Target, the nucleoside diphosphate kinase regulator from Marinilabiliaceae: MAIKQIVQQNGKVFSWNEKAITHKDYDKIMHLLREDVGKAHVSPSSLHRLYLFAVNSVKYDSNDIPKDVVTLNSEVLLANADHQRQLVKIVLPEKIHGRHDISVYSLLGLACIGSRESECLQVQHHNSKQKLFVEKIMFQPEKENVPYL
Starting binder, a nanobody: QVQLVESGGGLVQAGDSLRLSCAASGRTSDIKMVAWFRQAPGKEREFVAAILRIIGFTYYADSVRGRFTISKDNAKNTVNLRMNSLKSEDTAIYYCAASENDPGPTYNRPSLYDYWGQGTQVTVSS

Every structure and every effect on binding described here is the output of a structure prediction model, not of a laboratory test. Numbers count along each chain as shown.

The site on the target has two parts. One is a strand surface with greasy patches (L78, L107, L108, V123, L132) among polar residues (N80, Q84, Q86, H125, S128, Q130). The other is a loop and strand edge running from I96 through R99 and H100 to S106. In the starting model, the binder's CDR2 covers the first part, with I54, I55 and F57 at its centre. CDR3 lines the second, pairing backbone to backbone through E100 and D102, while D30 in CDR1 forms a salt bridge with the target's R99.

## Round 1: P103→D

P103 sits in CDR3, in only slight contact with the target's I96 and S103. What happens if this proline becomes an aspartate?

The variant ranks far lower than the starting design, which stays the best design so far. The model finds no placement for it that can be trusted, so there are no new contacts to read. One plausible cost is a negative charge with no evident partner here.

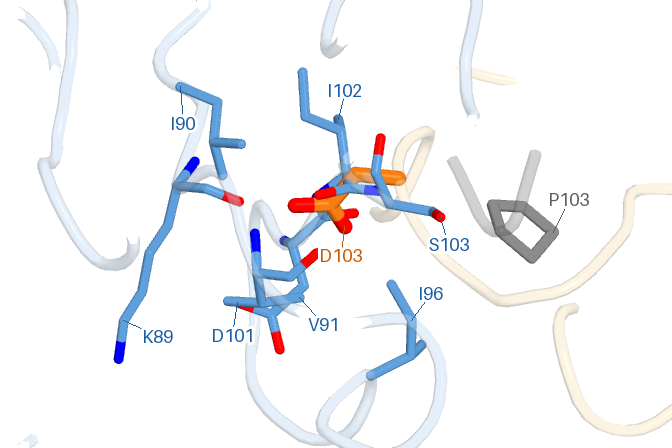
The P103→D change laid onto the earlier design's pose, with the old side chain gray, the new one orange and target residues including I96, D101 and S103 blue. Each close-up shows one of several predicted models, with close polar atoms joined by dashes; the discussion ignores those that don't recur across predictions.

## Round 2: D30→R

D30 in CDR1 forms a salt bridge with the target's R99 and packs against H100. Does reversing its charge matter?

The change is predicted to be tolerated: the variant scores about level, and the starting design is kept. R30 now lies near R99, like charge beside like charge, and the binder's K32 loses its hydrogen bond to H100. These contacts look poorer, so they don't explain the level result.

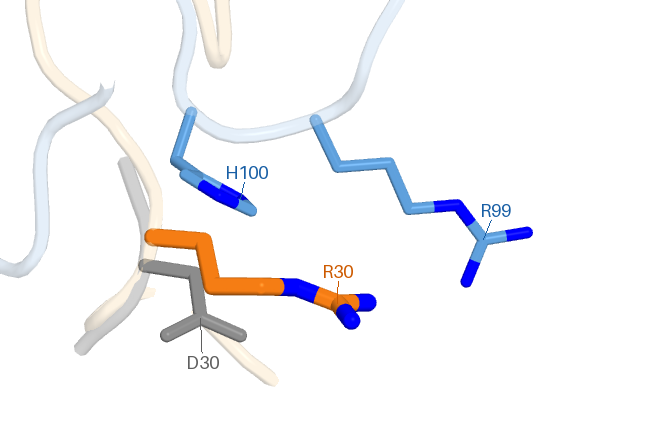
The D30→R change beside the target's R99 and H100.

## Round 3: D30→S, M33→F, E100→T, P103→G

Four changes are made to the starting design together. D30 and E100 both form salt bridges with the target's R99, and E100 also pairs through its backbone with H100. M33 has no steady contact, and P103 has only a slight one. Can the interface absorb all four?

The modelled interface deteriorates severely, and the starting design remains the best so far. No reliable pose emerges. Two negative charges facing R99 are lost at once, which may contribute, but the round cannot say which change does the harm.

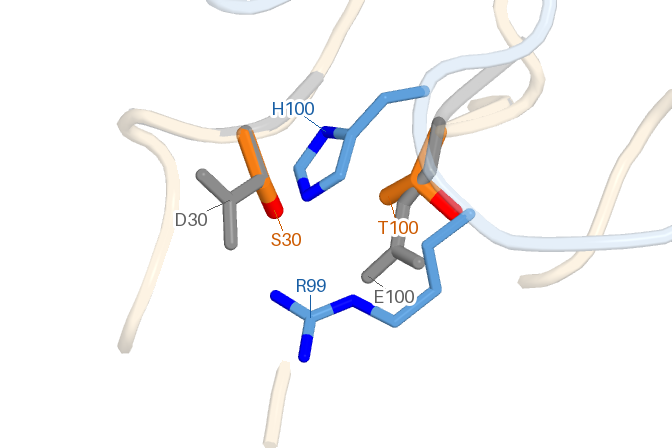
The D30→S and E100→T changes laid onto the earlier design's pose, near the target's R99 and H100.

## Round 4: P105→S

P105 in CDR3 packs against V42 and Y105 of the target. Is a small polar side chain a fair exchange for the proline?

The predicted effect is positive, and this variant becomes the best design so far. The side chain of S105 hydrogen-bonds to the backbone of the target's H41, which proline's side chain could not do; that is a likely reason. In CDR2, I54 gains Q84 but loses L78, and I55 gains L132. N101 gives up a bond to the backbone of the target's D101.

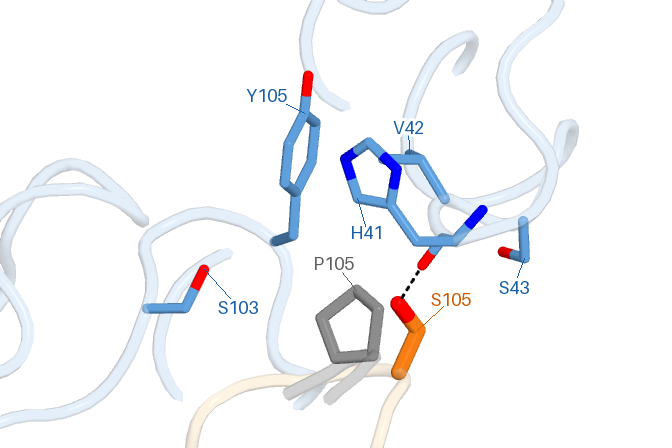
The P105→S change near the target's H41, V42 and Y105.

## Round 5: D30→Q, F57→L, N101→V, G104→S

Starting now from the S105 design, four more changes arrive together. D30 holds its salt bridge with R99; F57 packs on L107, V123, Q124, H125, S128 and Q130; N101 packs on I96 and D101; G104 lies loosely near S103, Y105 and S106. How much of this can be altered at once?

The variant scores far below the S105 design, which stays in place. The model gives no dependable pose. Losing the aromatic ring at 57 and the charge at 30 could both hurt, but nothing here separates the four.

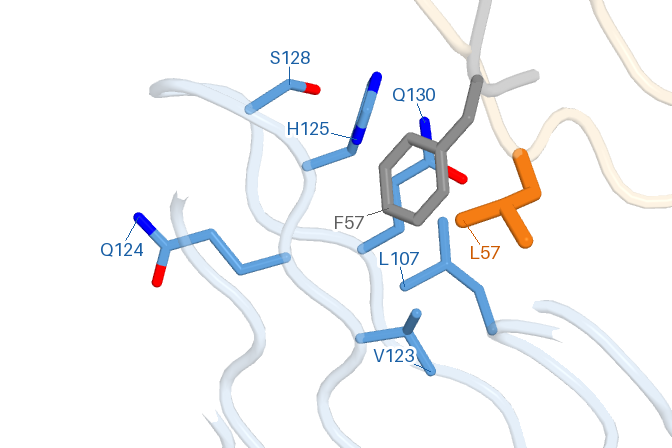
The F57→L change among the target's L107, V123, Q124, H125, S128 and Q130.

## Round 6: I54→V

I54 in CDR2 packs on N80, Q84, R85, Q86 and L132, and its backbone bonds to N80. What does removing one carbon do?

The variant ranks lower, so I54 is retained. V54 keeps the backbone bond but packs only on N80 and Q86. The smaller side chain probably leaves part of the surface uncovered.

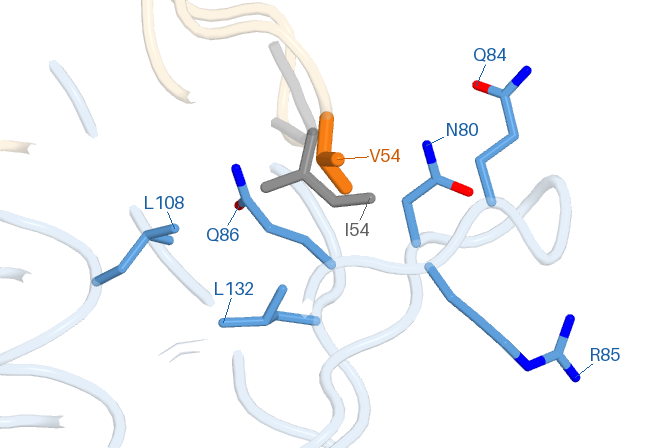
The I54→V change over the target's N80, Q84, R85, Q86 and L132.

## Round 7: E100→T

E100 in CDR3 packs on the target's R99 and pairs through its backbone with H100. Is its negative charge needed?

Apparently not: the predicted effect is close to nil, and the best design so far is unchanged. T100 keeps both contacts, which fits the level result.

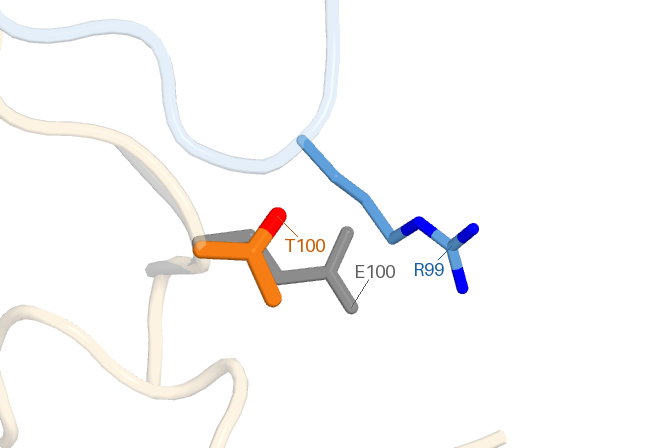
The E100→T change next to the target's R99.

## Round 8: R53→L

The side chain of R53, in CDR2, hydrogen-bonds to the backbone of the target's R85. Could a greasy leucine serve instead?

The modelled interface deteriorates, and R53 stays. L53 makes no steady contact with the target. Leucine's side chain cannot hydrogen-bond, so the lost bond is the likely cause.

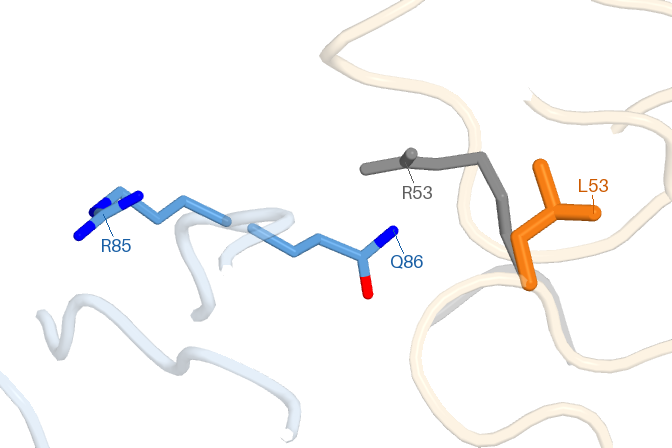
The R53→L change near the target's R85 and Q86.

## Round 9: P103→D

The change from round 1 returns, this time with S105 nearby. P103 still only grazes I96 and S103. Does the new setting alter the answer?

It does not: the change is predicted to be strongly damaging again, and P103 is kept. There is now a pose to inspect, in which D103 lies loosely near the target's S106 and N101 no longer packs on D101. An unpaired charge remains a reasonable suspicion.

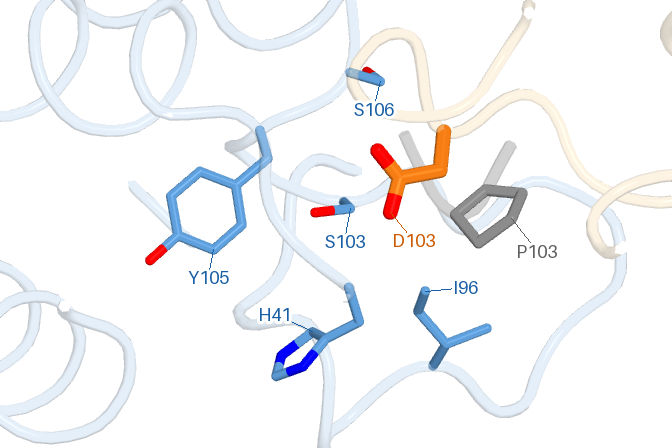
The P103→D change near the target's I96, S103, Y105 and S106.

## Round 10: I54→L

Position 54 is tried again. I54 covers N80, Q84, R85, Q86 and L132. Leucine has the same number of carbons, branched differently; does shape alone count?

The variant scores above its parent and becomes the best design so far. L54 packs on L78, N80, R85 and Q86 and keeps the backbone bond to N80, though contacts with Q84 and L132 go, as does I55's with L132. Leucine's shape may suit the patch around L78 better.

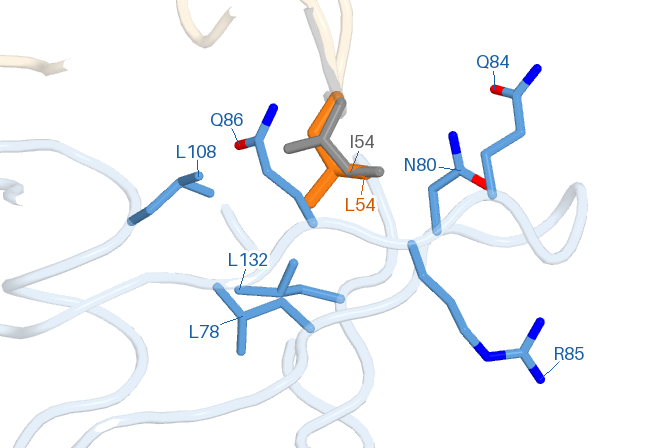
The I54→L change over the target's L78, N80, Q84, R85, Q86 and L132.

## Round 11: R27→K, L54→I, F57→R, Y59→K

In the L54 design, R27 lies close to the target's like-charged R99, L54 covers L78 and its neighbours, F57 spans L107 to Q130, and Y59 packs on H125. What if all four change?

The predicted effect is strongly negative, and the L54 design stands. R57 reaches only L107 and H125, while K27 and K59 touch nothing steadily. Charged chains in place of two aromatic rings probably suit this surface poorly, but the four changes cannot be ranked.

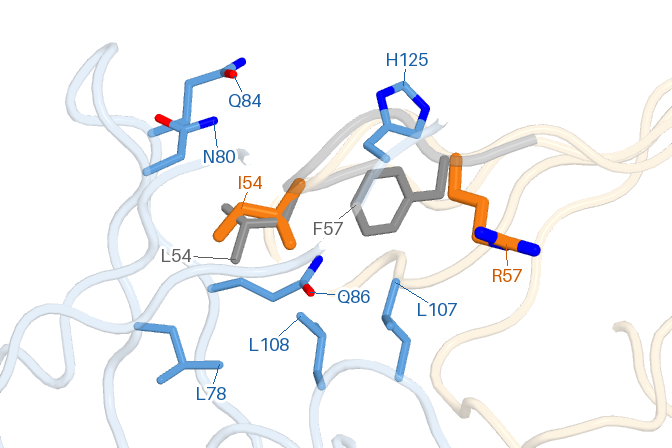
The L54→I and F57→R changes near the target's L78, N80, Q86, L107 and H125.

## Round 12: K32→I, E100→T, P103→D, T106→G

K32 packs on the target's Q86 and H100, E100 packs on R99, P103 accepts a backbone bond's place beside S103, and T106 has no steady contact. Does this set help or hurt the L54 design? 

In plainer terms, P103's contact is a hydrogen bond from its backbone to S103.

The set is predicted to be advantageous, and this variant becomes the best design so far. I32 sits loosely near Q86, D101 and I102, T100 keeps its contacts with R99 and H100, and D103 only grazes P93, I96 and S103. R53 bonds to the backbone of R85 again, L54 adds Q84 and F57 adds K129. An uncharged residue at 32 may suit the nearby I102, but no single change can take the credit. D103, damaging alone, is evidently acceptable in this company.

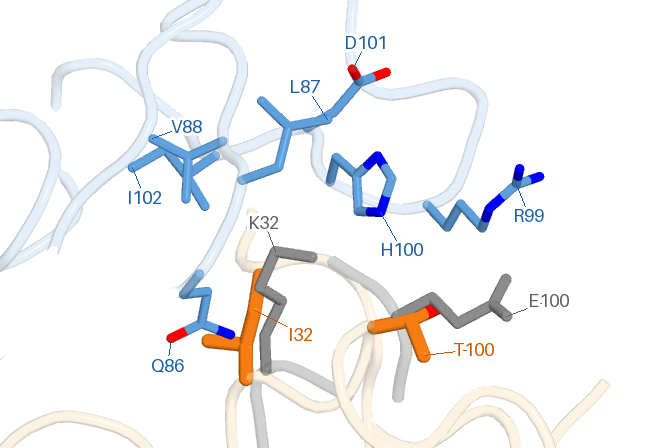
The K32→I and E100→T changes near the target's Q86, R99, H100, D101 and I102.

## Round 13: I31→T, I32→K, T100→E, N108→P

Two of these changes restore starting residues, at 32 and 100. I31 bonds through its backbone to Q86, I32 sits loosely near I102, T100 packs on R99, and N108 touches nothing steadily. Where does the combination land?

It ranks far lower, and the round 12 design is kept. T31 retains the backbone bond, and K32 actually packs on more, namely Q86, V88 and H100. Elsewhere, R53 loses its bond to R85, L54 loses Q84 and N101 loses D101. Those losses may matter, but the cause stays unassigned among four changes.

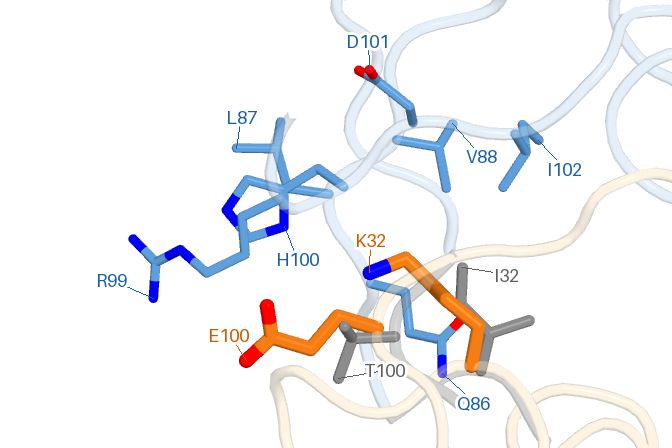
The I32→K and T100→E changes near the target's Q86, V88, R99, H100 and I102.

## Round 14: Y59→F

Y59 in CDR2 packs on the target's H125. Does its hydroxyl group earn its place?

The variant scores about the same, so Y59 stays. F59 still packs on H125, which suggests the ring matters more than the hydroxyl. I32 gains H100, while F57 loses K129.

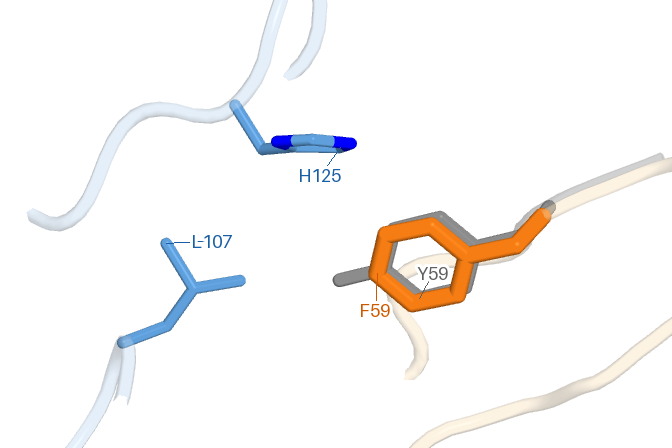
The Y59→F change near the target's L107 and H125.

## Round 15: D102→T

D102 in CDR3 pairs through its backbone with the target's D101 and S103, and packs on I102 and S106. Can a threonine stand in?

The change is predicted to be severely damaging, and D102 is retained. T102 keeps the backbone pairing and I102, losing only S106, while N101 gains a bond to the backbone of G98. So small a shift doesn't explain so large a drop; the lost negative charge may play a part.

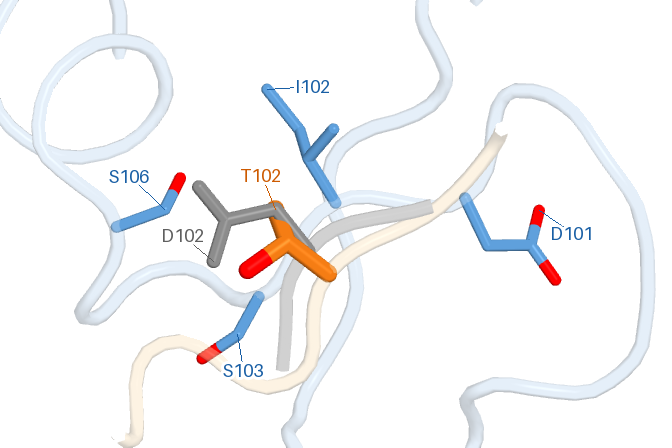
The D102→T change near the target's D101, I102, S103 and S106.

## Round 16: L54→Y

L54 packs on L78, A79, N80, Q84, R85 and Q86, with its backbone bonded to N80. Would a large aromatic ring cover more?

The variant falls far below the best design so far, which is unchanged. Y54 keeps the backbone bond but packs only on Q84 and Q86. R53 loses its bond to R85, I55 loses L108 and F57 loses K129. The ring is probably too bulky for this spot.

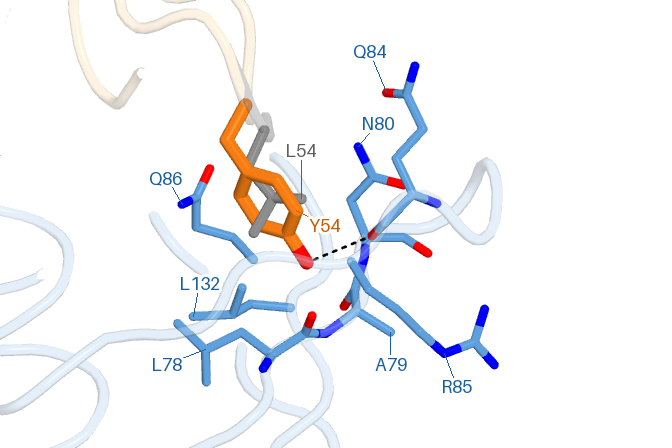
The L54→Y change over the target's L78, A79, N80, Q84, R85 and Q86.

## The best design overall

The best design is the one from round 12, predicted to be far better than the start. It carries K32→I, I54→L, E100→T, P103→D, P105→S and T106→G.

Final binder: QVQLVESGGGLVQAGDSLRLSCAASGRTSDIIMVAWFRQAPGKEREFVAAILRLIGFTYYADSVRGRFTISKDNAKNTVNLRMNSLKSEDTAIYYCAASTNDDGSGYNRPSLYDYWGQGTQVTVSS

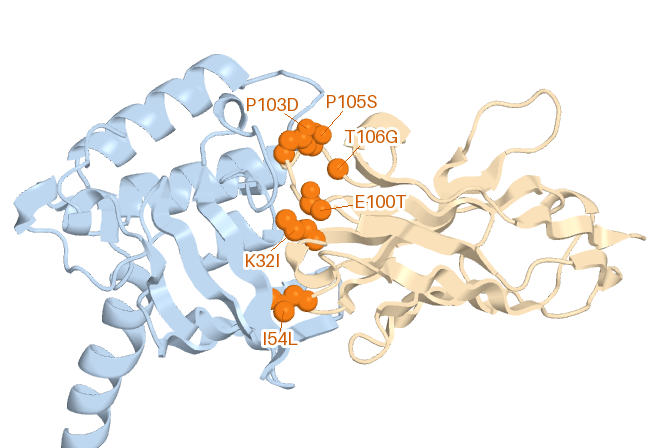
The whole final complex, target pale blue and binder pale orange, with the side chains that differ from the start as orange spheres.

## What this target wants from a binder

The predictions favor a greasy CDR2 centre. Position 54 is the best tested: leucine is preferred over isoleucine, valine is too small and tyrosine apparently too large. F57 covers the broad patch from L107 to Q130, and its replacements by leucine and arginine appear only in failing combinations, so keeping the aromatic ring is prudent rather than proven. At 59 a ring suffices, with or without its hydroxyl. Position 53 wants a side chain that can hydrogen-bond to the backbone of R85, as arginine does.

In CDR3, keep D102, whose loss is costly for reasons the contacts don't fully show. A serine at 105 is favored over proline. Position 100 tolerates losing its charge, as does 30, where even arginine scores level. Position 103 depends on its surroundings: aspartate fails twice alone but is accepted alongside I32, T100 and G106. Isoleucine at 32 looks promising, though it was never tested alone.

Avoid trading the greasy or aromatic CDR2 residues for charged ones, and be wary of changing many contact positions at once.